# Side-chain replacements in a minibinder against a bacterial S1/P1 nuclease

The starting design was a 70-residue minibinder that laid its second and third helices against a bacterial S1/P1 nuclease. Every structure and every effect on binding described here was computed rather than measured.

Target sequence: MKTFLKALSLLLFLLLPLPSQAWNALGHMVVATIAYQHLQPTVRDKIDQFTPGFEAEYPQIKSFSQLAPWPDQLHLQRIETYSHWHYIDTPFSDDGTPLTNTIDTDNAVWAVNTIRQVIKNQHANPYERSRFLAFFIHIIGDLHQPLHTVSRLSKQHPDGDRGGNLYYIQYQNERVRLHHAWDGGLGLFEHDSSTKNAENIAATITSHYPESFFGARASDINPTHWVDEGVENAKQYVYHTPEEEPISPTYLDSGNRVIEQETALAGYRLAALLNQLLA

Starting binder: MLDDYLEEMLEEVAEYIEENKGDVSKREILNYAFRLYVELLAEFVDQMTEEEREIAFEIFILFEYLYREV

Predicted starting complex, target first:
Amino acid sequence: MKTFLKALSLLLFLLLPLPSQAWNALGHMVVATIAYQHLQPTVRDKIDQFTPGFEAEYPQIKSFSQLAPWPDQLHLQRIETYSHWHYIDTPFSDDGTPLTNTIDTDNAVWAVNTIRQVIKNQHANPYERSRFLAFFIHIIGDLHQPLHTVSRLSKQHPDGDRGGNLYYIQYQNERVRLHHAWDGGLGLFEHDSSTKNAENIAATITSHYPESFFGARASDINPTHWVDEGVENAKQYVYHTPEEEPISPTYLDSGNRVIEQETALAGYRLAALLNQLLA
Amino acid sequence: MLDDYLEEMLEEVAEYIEENKGDVSKREILNYAFRLYVELLAEFVDQMTEEEREIAFEIFILFEYLYREV
């Protein structure tokens, strides 16, 4: 009996959800690269003046784009302080399953709206401003990954699927989590997380989807609107591939368009917000 | 004053523990306390002296260490 209970406890520990990672490191760097290129010159100069405070503790992080993946790396240091800042689990169902989940008040939208007050304050500690800037960049990227905005309740997952982390698909001949496939941009971000690769991908995405493509949406700085978009993308595109089945070429094509557009919007909106906060 | 704001925050944390009849984990308590602390920082950083901002930063770092222990 004791051996069975220990084995069951170990199995339950192994079944605990991994921390929900946002876009992978490269995806976050692409968002930040787009944003940096659209900062007003005076705002960029201000950001460049206080970001070296972050470098004092993390000397390998020397640029705006290199700040972007840092928040996901904190779990390696066993720092779980900010785990709820990466997502907002908006419940929905498309098969009649009752919606029993509620949205925690400690979420990515709350985080963005709260920490901006420190970022804009010129009297705040420069290292503190830099840390919150890194979270701000990262969380805005997260809020444009549709699976970071939802939890789908279904007959298969009546308590929610944790943004597709319990929803498995066949991708590249492997069984993977839907969430993981989307964090890699369905291939778009499955490269080395170098500044060079981030710049090349950012250039490609902004060539396909310039600010003018989106019109007023490119300057929409309301995080609630970003969540609504993520929920709609989840309903319309992300879950349109059967559980345990291979993804289709049509799904991949549609998903890649959603990912490029959301990545571009994240970068443009991050720049718009920082231009407003630091003008 | 930062100390007045911290005292109010700690009173809210104590009420949270009491309302849940002690049926909360150390991590849940830290999550609640940290959320209140970030809200305090966001609202009052303009009113802090330079010394108070330095203390607030050290408290912020202390939360990161506390999470390692729960």
């Amino acid at each position: 009996m004791k051996t069975f209970l220990k084995a069951l406890s170990l199995l339950l520990f192994l079944l605990l959800p991994l921390p929900s990672q946002a876009w992978n490191a490269l995806g976050h760097m692409v968002v930040a690269t787009i944003a940096y290129q659209h900062l007003q010159p005076t705002v960029r100069d201000k950001i460049d003046q206080f970001t070296p405070g972050f470098e004092a503790e993390y000397p390998q992080i020397k640029s705006f784009s290199q700040l972007a993946p840092w928040p996901d790396q904190l779990h390696l240091q066993r720092i779980e302080t900010y785990s709820h800042w990466h997502y907002i689990d908006t419940p929905f169902s498309d098969d009649g399953t009752p919606l029993t989940n509620t949205i925690d008040t400690d979420n990515a939208v709350w985080a963005v709206n709260t920490i901006r007050q420190v970022i804009k304050n010129q009297h705040a500690n420069p290292y503190e401003r830099s840390r919150f800037l890194a979270f701000f960049i990262h969380i805005i990227g997260d809020l444009h990954q549709p699976l970071h905005t939802v939890s789908r309740l279904s007959k298969q997952h009546p308590d929610g699927d944790r943004g597709g982390n319990l929803y498995y698909i066949q991708y590249q001949n492997e069984r993977v989590r839907l969430h993981h496939a989307w964090d890699g941009g369905l291939g778009l971000f499955e490269h080395d997380s170098s500044t060079k690769n981030a710049e090349n991908i950012a250039a490609t995405i902004t060539s396909h989807y310039p600010e003018s493509f989106f019109g007023a949406r490119a300057s929409d700085i309301n995080p609630t609107h970003w969540v609504d978009e993520g929920v709609e993308n989840a309903k319309q595109y992300v879950y349109h591939t059967p559980e345990e089945e291979p993804i289709s070429p049509t799904y991949l094509d549609s998903g890649n368009r959603v990912i490029e557009q959301e990545t571009a919007l994240a970068g443009y909106r991050l720049a718009a917000l920082l231009n407003q906060l630091l003008a | 004053m930062l100390d007045d704001y911290l005292e109010e925050m700690l009173e809210e944390v104590a009420e949270y523990i009491e309302e849940n009849k002690g049926d909360v984990s150390k991590r849940e308590i830290l999550n609640y306390a940290f959320r209140l602390y970030v809200e305090l920082l966001a609202e009052f950083v303009d009113q802090m002296t330079e010394e108070e901002r330095e203390i607030a930063f050290e408290i912020f770092i202390l939360f990161e260490y506390l999470y390692r222990e729960v």

Along binder helix 2, Phe34, Val38, Leu41 and Ala42 faced a largely nonpolar patch that included the target's Tyr82, Trp85, Trp110, Thr114 and Phe132. Helix 3 ran from the target's His123, past its Glu128 and Arg131, to the loop carrying its Ile79 and Thr81. Each variant was compared with its parent, the best design up to that point.

## Phe60 to Arg

In binder helix 3, Phe60 rested against the target's Tyr82, Arg131 and Phe132. Replacing it with arginine had a large positive predicted effect, and this variant became the parent.

Arg60 kept the contact with the target's Phe132, hydrogen-bonded to its Tyr82 and formed a salt bridge with its Glu128. There were apparent costs: the new charge lay near target Arg131, which lost its salt bridge to binder Glu64, and binder Arg27 lost contact with target Glu80. A long side chain with a polar tip probably suited this partly aromatic, partly charged site better than a nonpolar ring did.

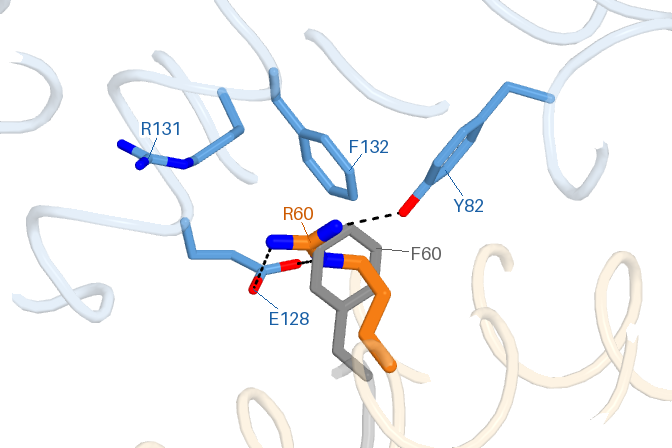
Phe60 to Arg, with the old side chain in gray, the new one in orange, and the target's Tyr82, Glu128, Arg131 and Phe132 in blue. Throughout, dashed lines are the polar contacts of just the one model drawn; the text goes by what most predictions agree on, which may be fewer bonds.

## Arg35 to Met

The binder's Arg35, in helix 2, lay against the target's Asp106 and Trp110. Methionine in its place was predicted to improve binding and was carried forward.

Met35 retained both contacts and also reached target Thr105, while binder Arg68 lost touch with target Arg78. A slim, flexible chain may have fitted beside the tryptophan more easily than arginine's broad guanidinium group.

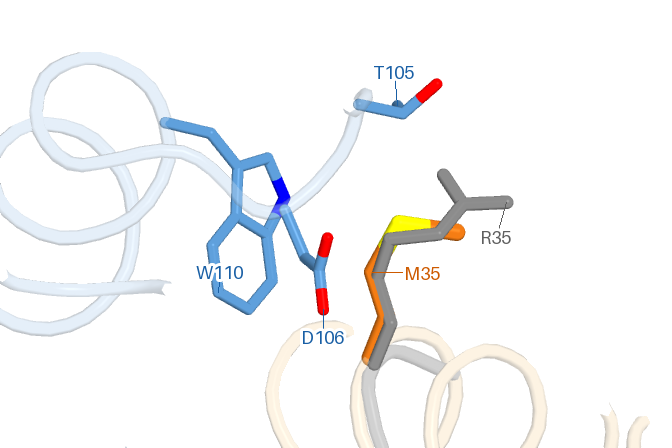
Arg35 to Met beside the target's Thr105, Asp106 and Trp110.

## Ala42 to Thr

Farther along helix 2, the binder's Ala42 touched the target's Thr114 and Gln117. With threonine here, the predicted effect was strongly negative, so alanine stayed.

Thr42 added a contact with target Val118, but helix 3 lost its contacts with the target's His123 and Asn125, including a hydrogen bond from binder Glu54. Threonine branches next to the backbone, and that bulk probably shifted two surfaces that had fitted closely around a methyl group.

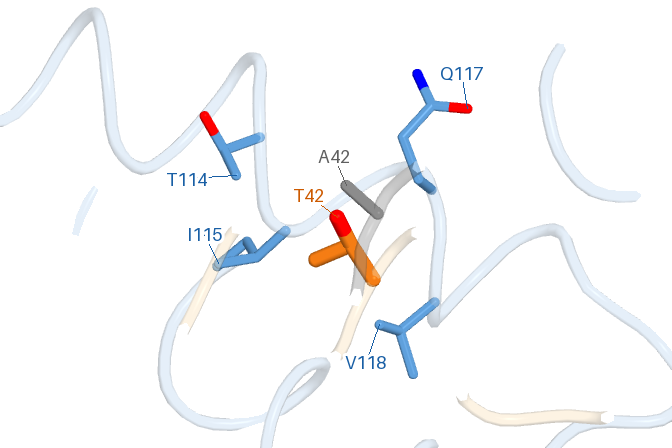
Ala42 to Thr with the target's Thr114, Ile115, Gln117 and Val118.

## Glu64 to Val

Glu64, in binder helix 3, leaned on the target's Ile79 and Tyr82 and hydrogen-bonded to that tyrosine. Valine was predicted to impair binding severely, and the parent was retained.

The variant could not be placed on the target with confidence, which left its contacts unknown. Valine is shorter than glutamate, has no side-chain group for a hydrogen bond and is less favorable in a helix. Any of these differences could have contributed.

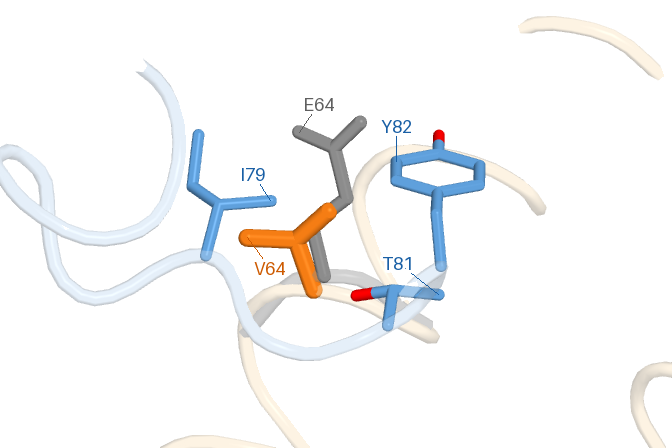
Glu64 to Val, with the variant laid onto the parent's pose beside the target's Ile79, Thr81 and Tyr82.

## Phe34 to Tyr

The ring of binder Phe34, in helix 2, sat among the target's Thr81, Tyr82 and Trp85. Adding a hydroxyl to make tyrosine had a negative predicted effect, and the replacement was dropped.

Tyr34 kept those neighbors and hydrogen-bonded to target Tyr82. Meanwhile, binder Arg60 lost its own bond to that tyrosine and its salt bridge to target Glu128, although binder Glu64 paired with target Arg131 again. The hydroxyl may have competed with the binder's arginine for the same partner, gaining a bond at the expense of a better arrangement.

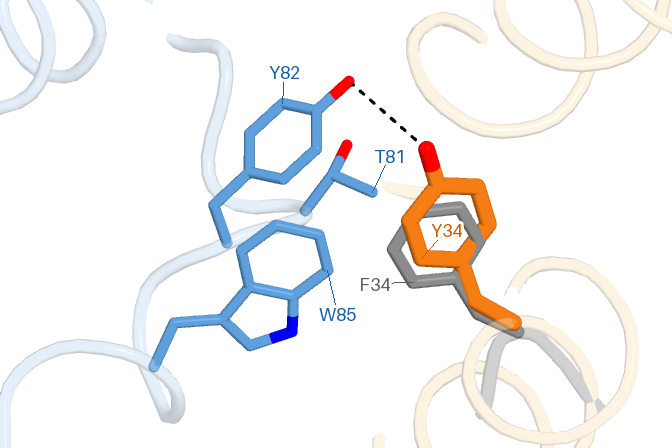
Phe34 to Tyr among the target's Thr81, Tyr82 and Trp85.

## Phe57 to Tyr

In helix 3, the binder's Phe57 contacted the target's Asn125, Tyr127 and Glu128. Tyrosine left predicted binding essentially unchanged, and the parent kept phenylalanine.

Tyr57 met the same residues and made no new hydrogen bond to the target. The ring common to both side chains presumably supplied the useful contact.

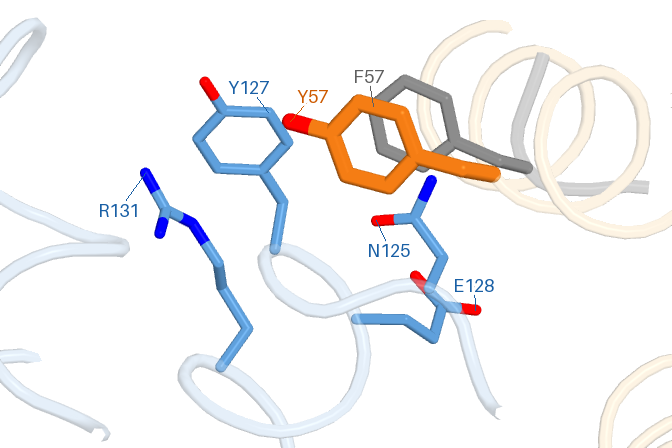
Phe57 to Tyr near the target's Asn125, Tyr127, Glu128 and Arg131.

## Val38 to Leu

Val38, in binder helix 2, nestled against the target's Trp85 and Trp110. Lengthening it to leucine was predicted to impair binding greatly, so valine remained.

Leu38 touched both tryptophans and extended to target Phe132, and binder Asn31 gained a hydrogen bond to target Asp106. However, the binder's Leu41 lost target Phe132, its Ala42 lost target Thr114, and its Glu54 lost the bond to target Asn125. The larger side chain seems to have gained its reach by displacing its neighbors.

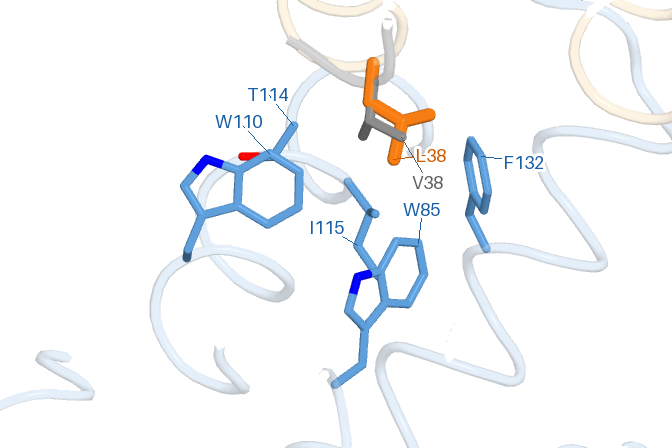
Val38 to Leu with the target's Trp85, Trp110, Thr114, Ile115 and Phe132.

## Val45 to Leu

In the loop after helix 2, the binder's Val45 met the target's Asn121 and Ala124. The predicted effect of leucine was about neutral, and it was not adopted.

Leu45 added a contact with target Val118 without disturbing the rest of the interface. This position apparently had room for another carbon but little to gain from it.

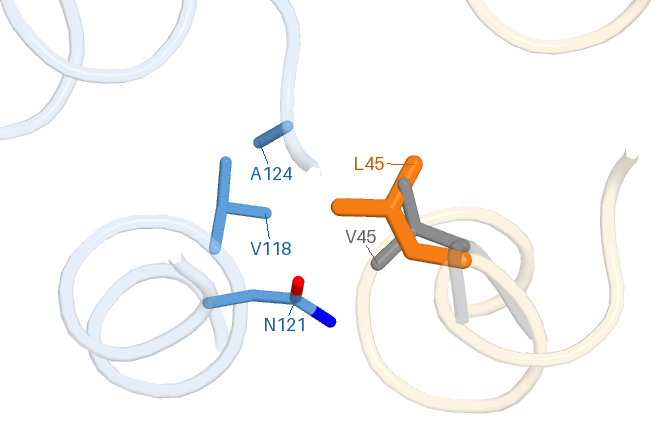
Val45 to Leu beside the target's Val118, Asn121 and Ala124.

## Glu39 to Phe

The binder's Glu39, in helix 2, lay along target Trp110 and hydrogen-bonded to it. Phenylalanine produced a large negative predicted effect and was discarded.

Phe39 only grazed target Thr114 and did not engage the tryptophan, and a restored salt bridge between binder Glu64 and target Arg131 did not compensate. Tryptophan's ring NH can donate a hydrogen bond to a carboxylate, and losing that pairing, along with the packing, was the likely cost.

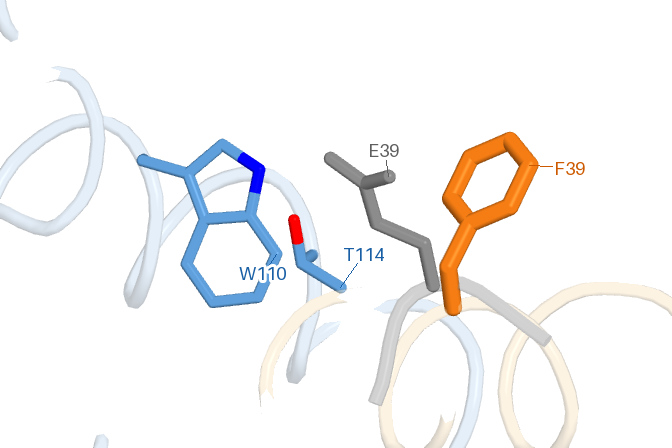
Glu39 to Phe with the target's Trp110 and Thr114.

## Tyr67 to Phe

Near the end of helix 3, binder Tyr67 touched the target's Glu80 and Thr81. Removing its hydroxyl to give phenylalanine made no appreciable difference to predicted binding, and tyrosine stayed.

Phe67 remained on target Thr81 but no longer reached target Glu80, which suggested that the lost contact had contributed little.

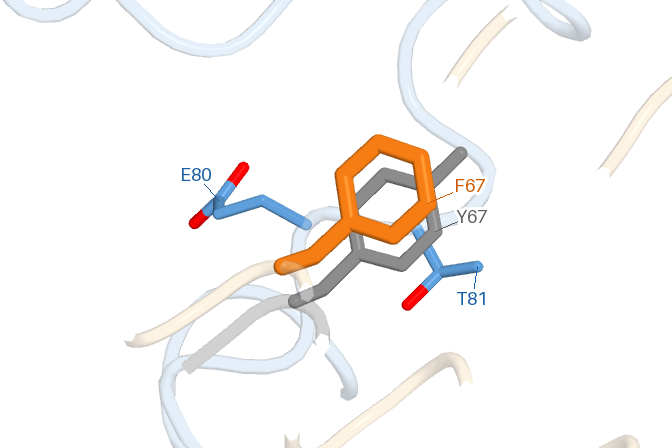
Tyr67 to Phe next to the target's Glu80 and Thr81.

## Val38 to Phe

This variant put an aromatic ring in place of binder Val38, the residue against the target's Trp85 and Trp110. The predicted effect was strongly negative, and the parent stood.

Phe38 reached both tryptophans as well as the target's Thr114, Ile115, Val118 and Phe132, and the binder's Arg60 and Glu64 gained contacts with target Arg131. Yet binder Leu41 again lost target Phe132, and binder Phe57 lost target Asn125. Together with the leucine variant, this suggested that the space was sized for valine. An oversized side chain can touch more residues while making the overall fit worse.

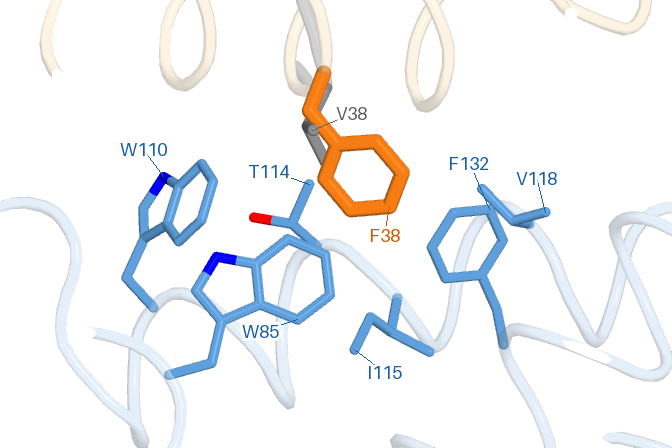
Val38 to Phe among the target's Trp85, Trp110, Thr114, Ile115, Val118 and Phe132.

## Arg53 to Trp

Early in helix 3, the binder's Arg53 rested on target His123. Tryptophan was predicted to improve binding, and this variant became the parent.

Trp53 lay across the target's Ala124, Asn125 and Glu128 instead. Binder Arg60 gained contact with target Arg131 but lost its hydrogen bond to target Tyr82. The binder's Glu54 also lost its bond to target Asn125, and its Phe57 parted from target Tyr127. The broad indole ring may have covered this loop-to-helix junction well enough to outweigh those losses.

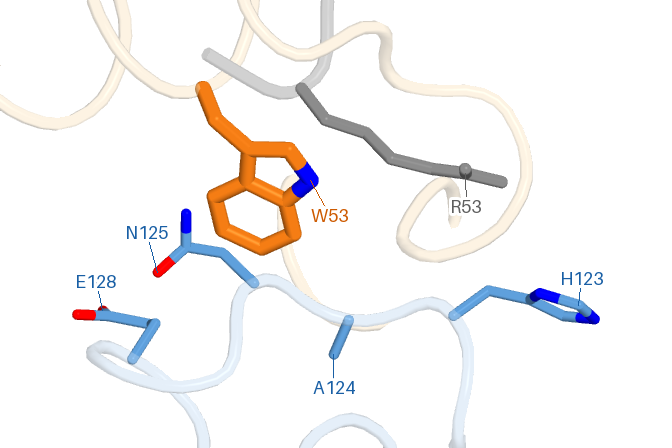
Arg53 to Trp with the target's His123, Ala124, Asn125 and Glu128.

## Lys26 to Ile

Lys26, in binder helix 2, had no consistent contact with the target. Predicted binding was about the same with isoleucine, which was not carried forward.

Ile26 likewise found no lasting partner, which probably explained the neutral result. Contacts gained elsewhere, between binder Glu64 and target Tyr82 and between binder Tyr67 and target Glu80, brought no evident benefit.

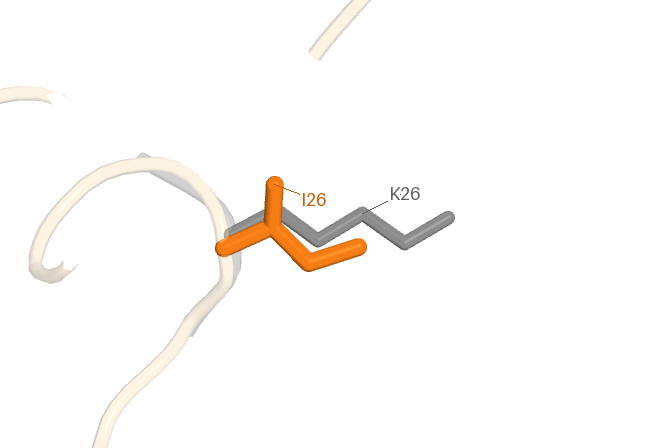
Lys26 to Ile, with no target residue near enough to be drawn.

## Met35 to Lys

The binder's Met35, introduced earlier, touched the target's Thr105, Asp106 and Trp110. Exchanging it for lysine had a roughly neutral predicted effect, so methionine was retained.

Lys35 made the same contacts, with no salt bridge to target Asp106. Since a positive charge was tolerated, methionine's earlier advantage over arginine probably came from shape: methionine and lysine are both slender and unbranched, and both reached target Thr105.

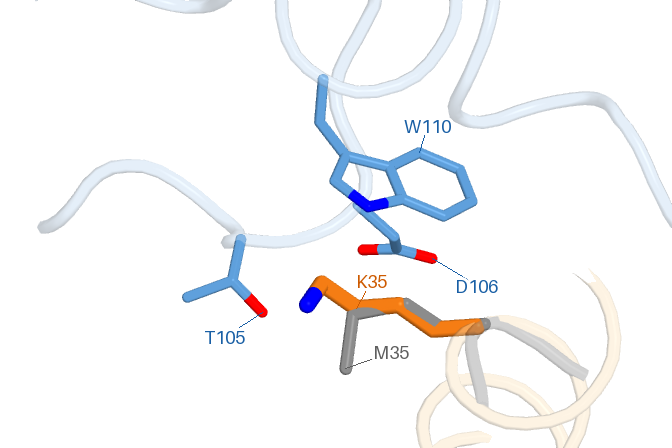
Met35 to Lys beside the target's Thr105, Asp106 and Trp110.

## The final design and what the target favors

The best design combined Phe60 to Arg, Arg35 to Met and Arg53 to Trp. It was predicted to bind far better than the starting design, and its interface was modelled with confidence.

Final binder: MLDDYLEEMLEEVAEYIEENKGDVSKREILNYAFMLYVELLAEFVDQMTEEEWEIAFEIRILFEYLYREV

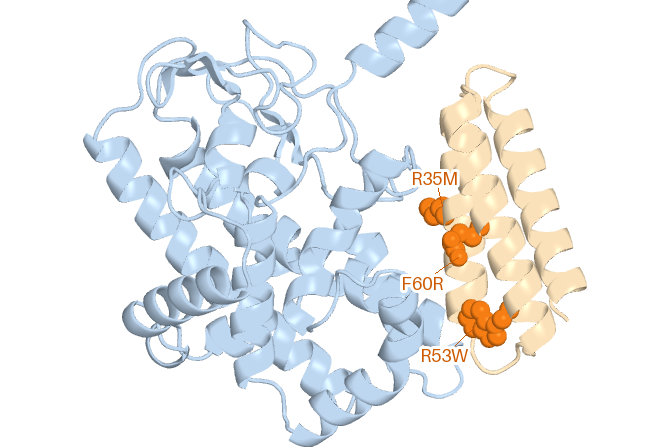
The whole final complex, with the target in pale blue, the binder in pale orange, and the binder's Met35, Trp53 and Arg60 side chains as orange spheres.

On binder helix 2, the predictions favored a close fit to the target's aromatic patch: phenylalanine at 34, a slender chain such as methionine or lysine at 35, valine at 38 and alanine at 42. Glutamate at 39 supplied a hydrogen bond to target Trp110. Binder Leu41 touched target Phe132 but was never varied.

On helix 3, they favored a broad ring at 53, arginine over phenylalanine at 60, and glutamate at 64 to bond with target Tyr82. The reason for Arg60's large benefit remained uncertain, because its initial bonds to the target's Tyr82 and Glu128 were not among the final contacts. Binder positions 45, 57 and 67 tolerated conservative replacements without gain.

The predictions argued against adding bulk at binder positions 38 and 42, adding a hydroxyl at 34, or trading the hydrogen-bonding glutamates at 39 and 64 for nonpolar side chains.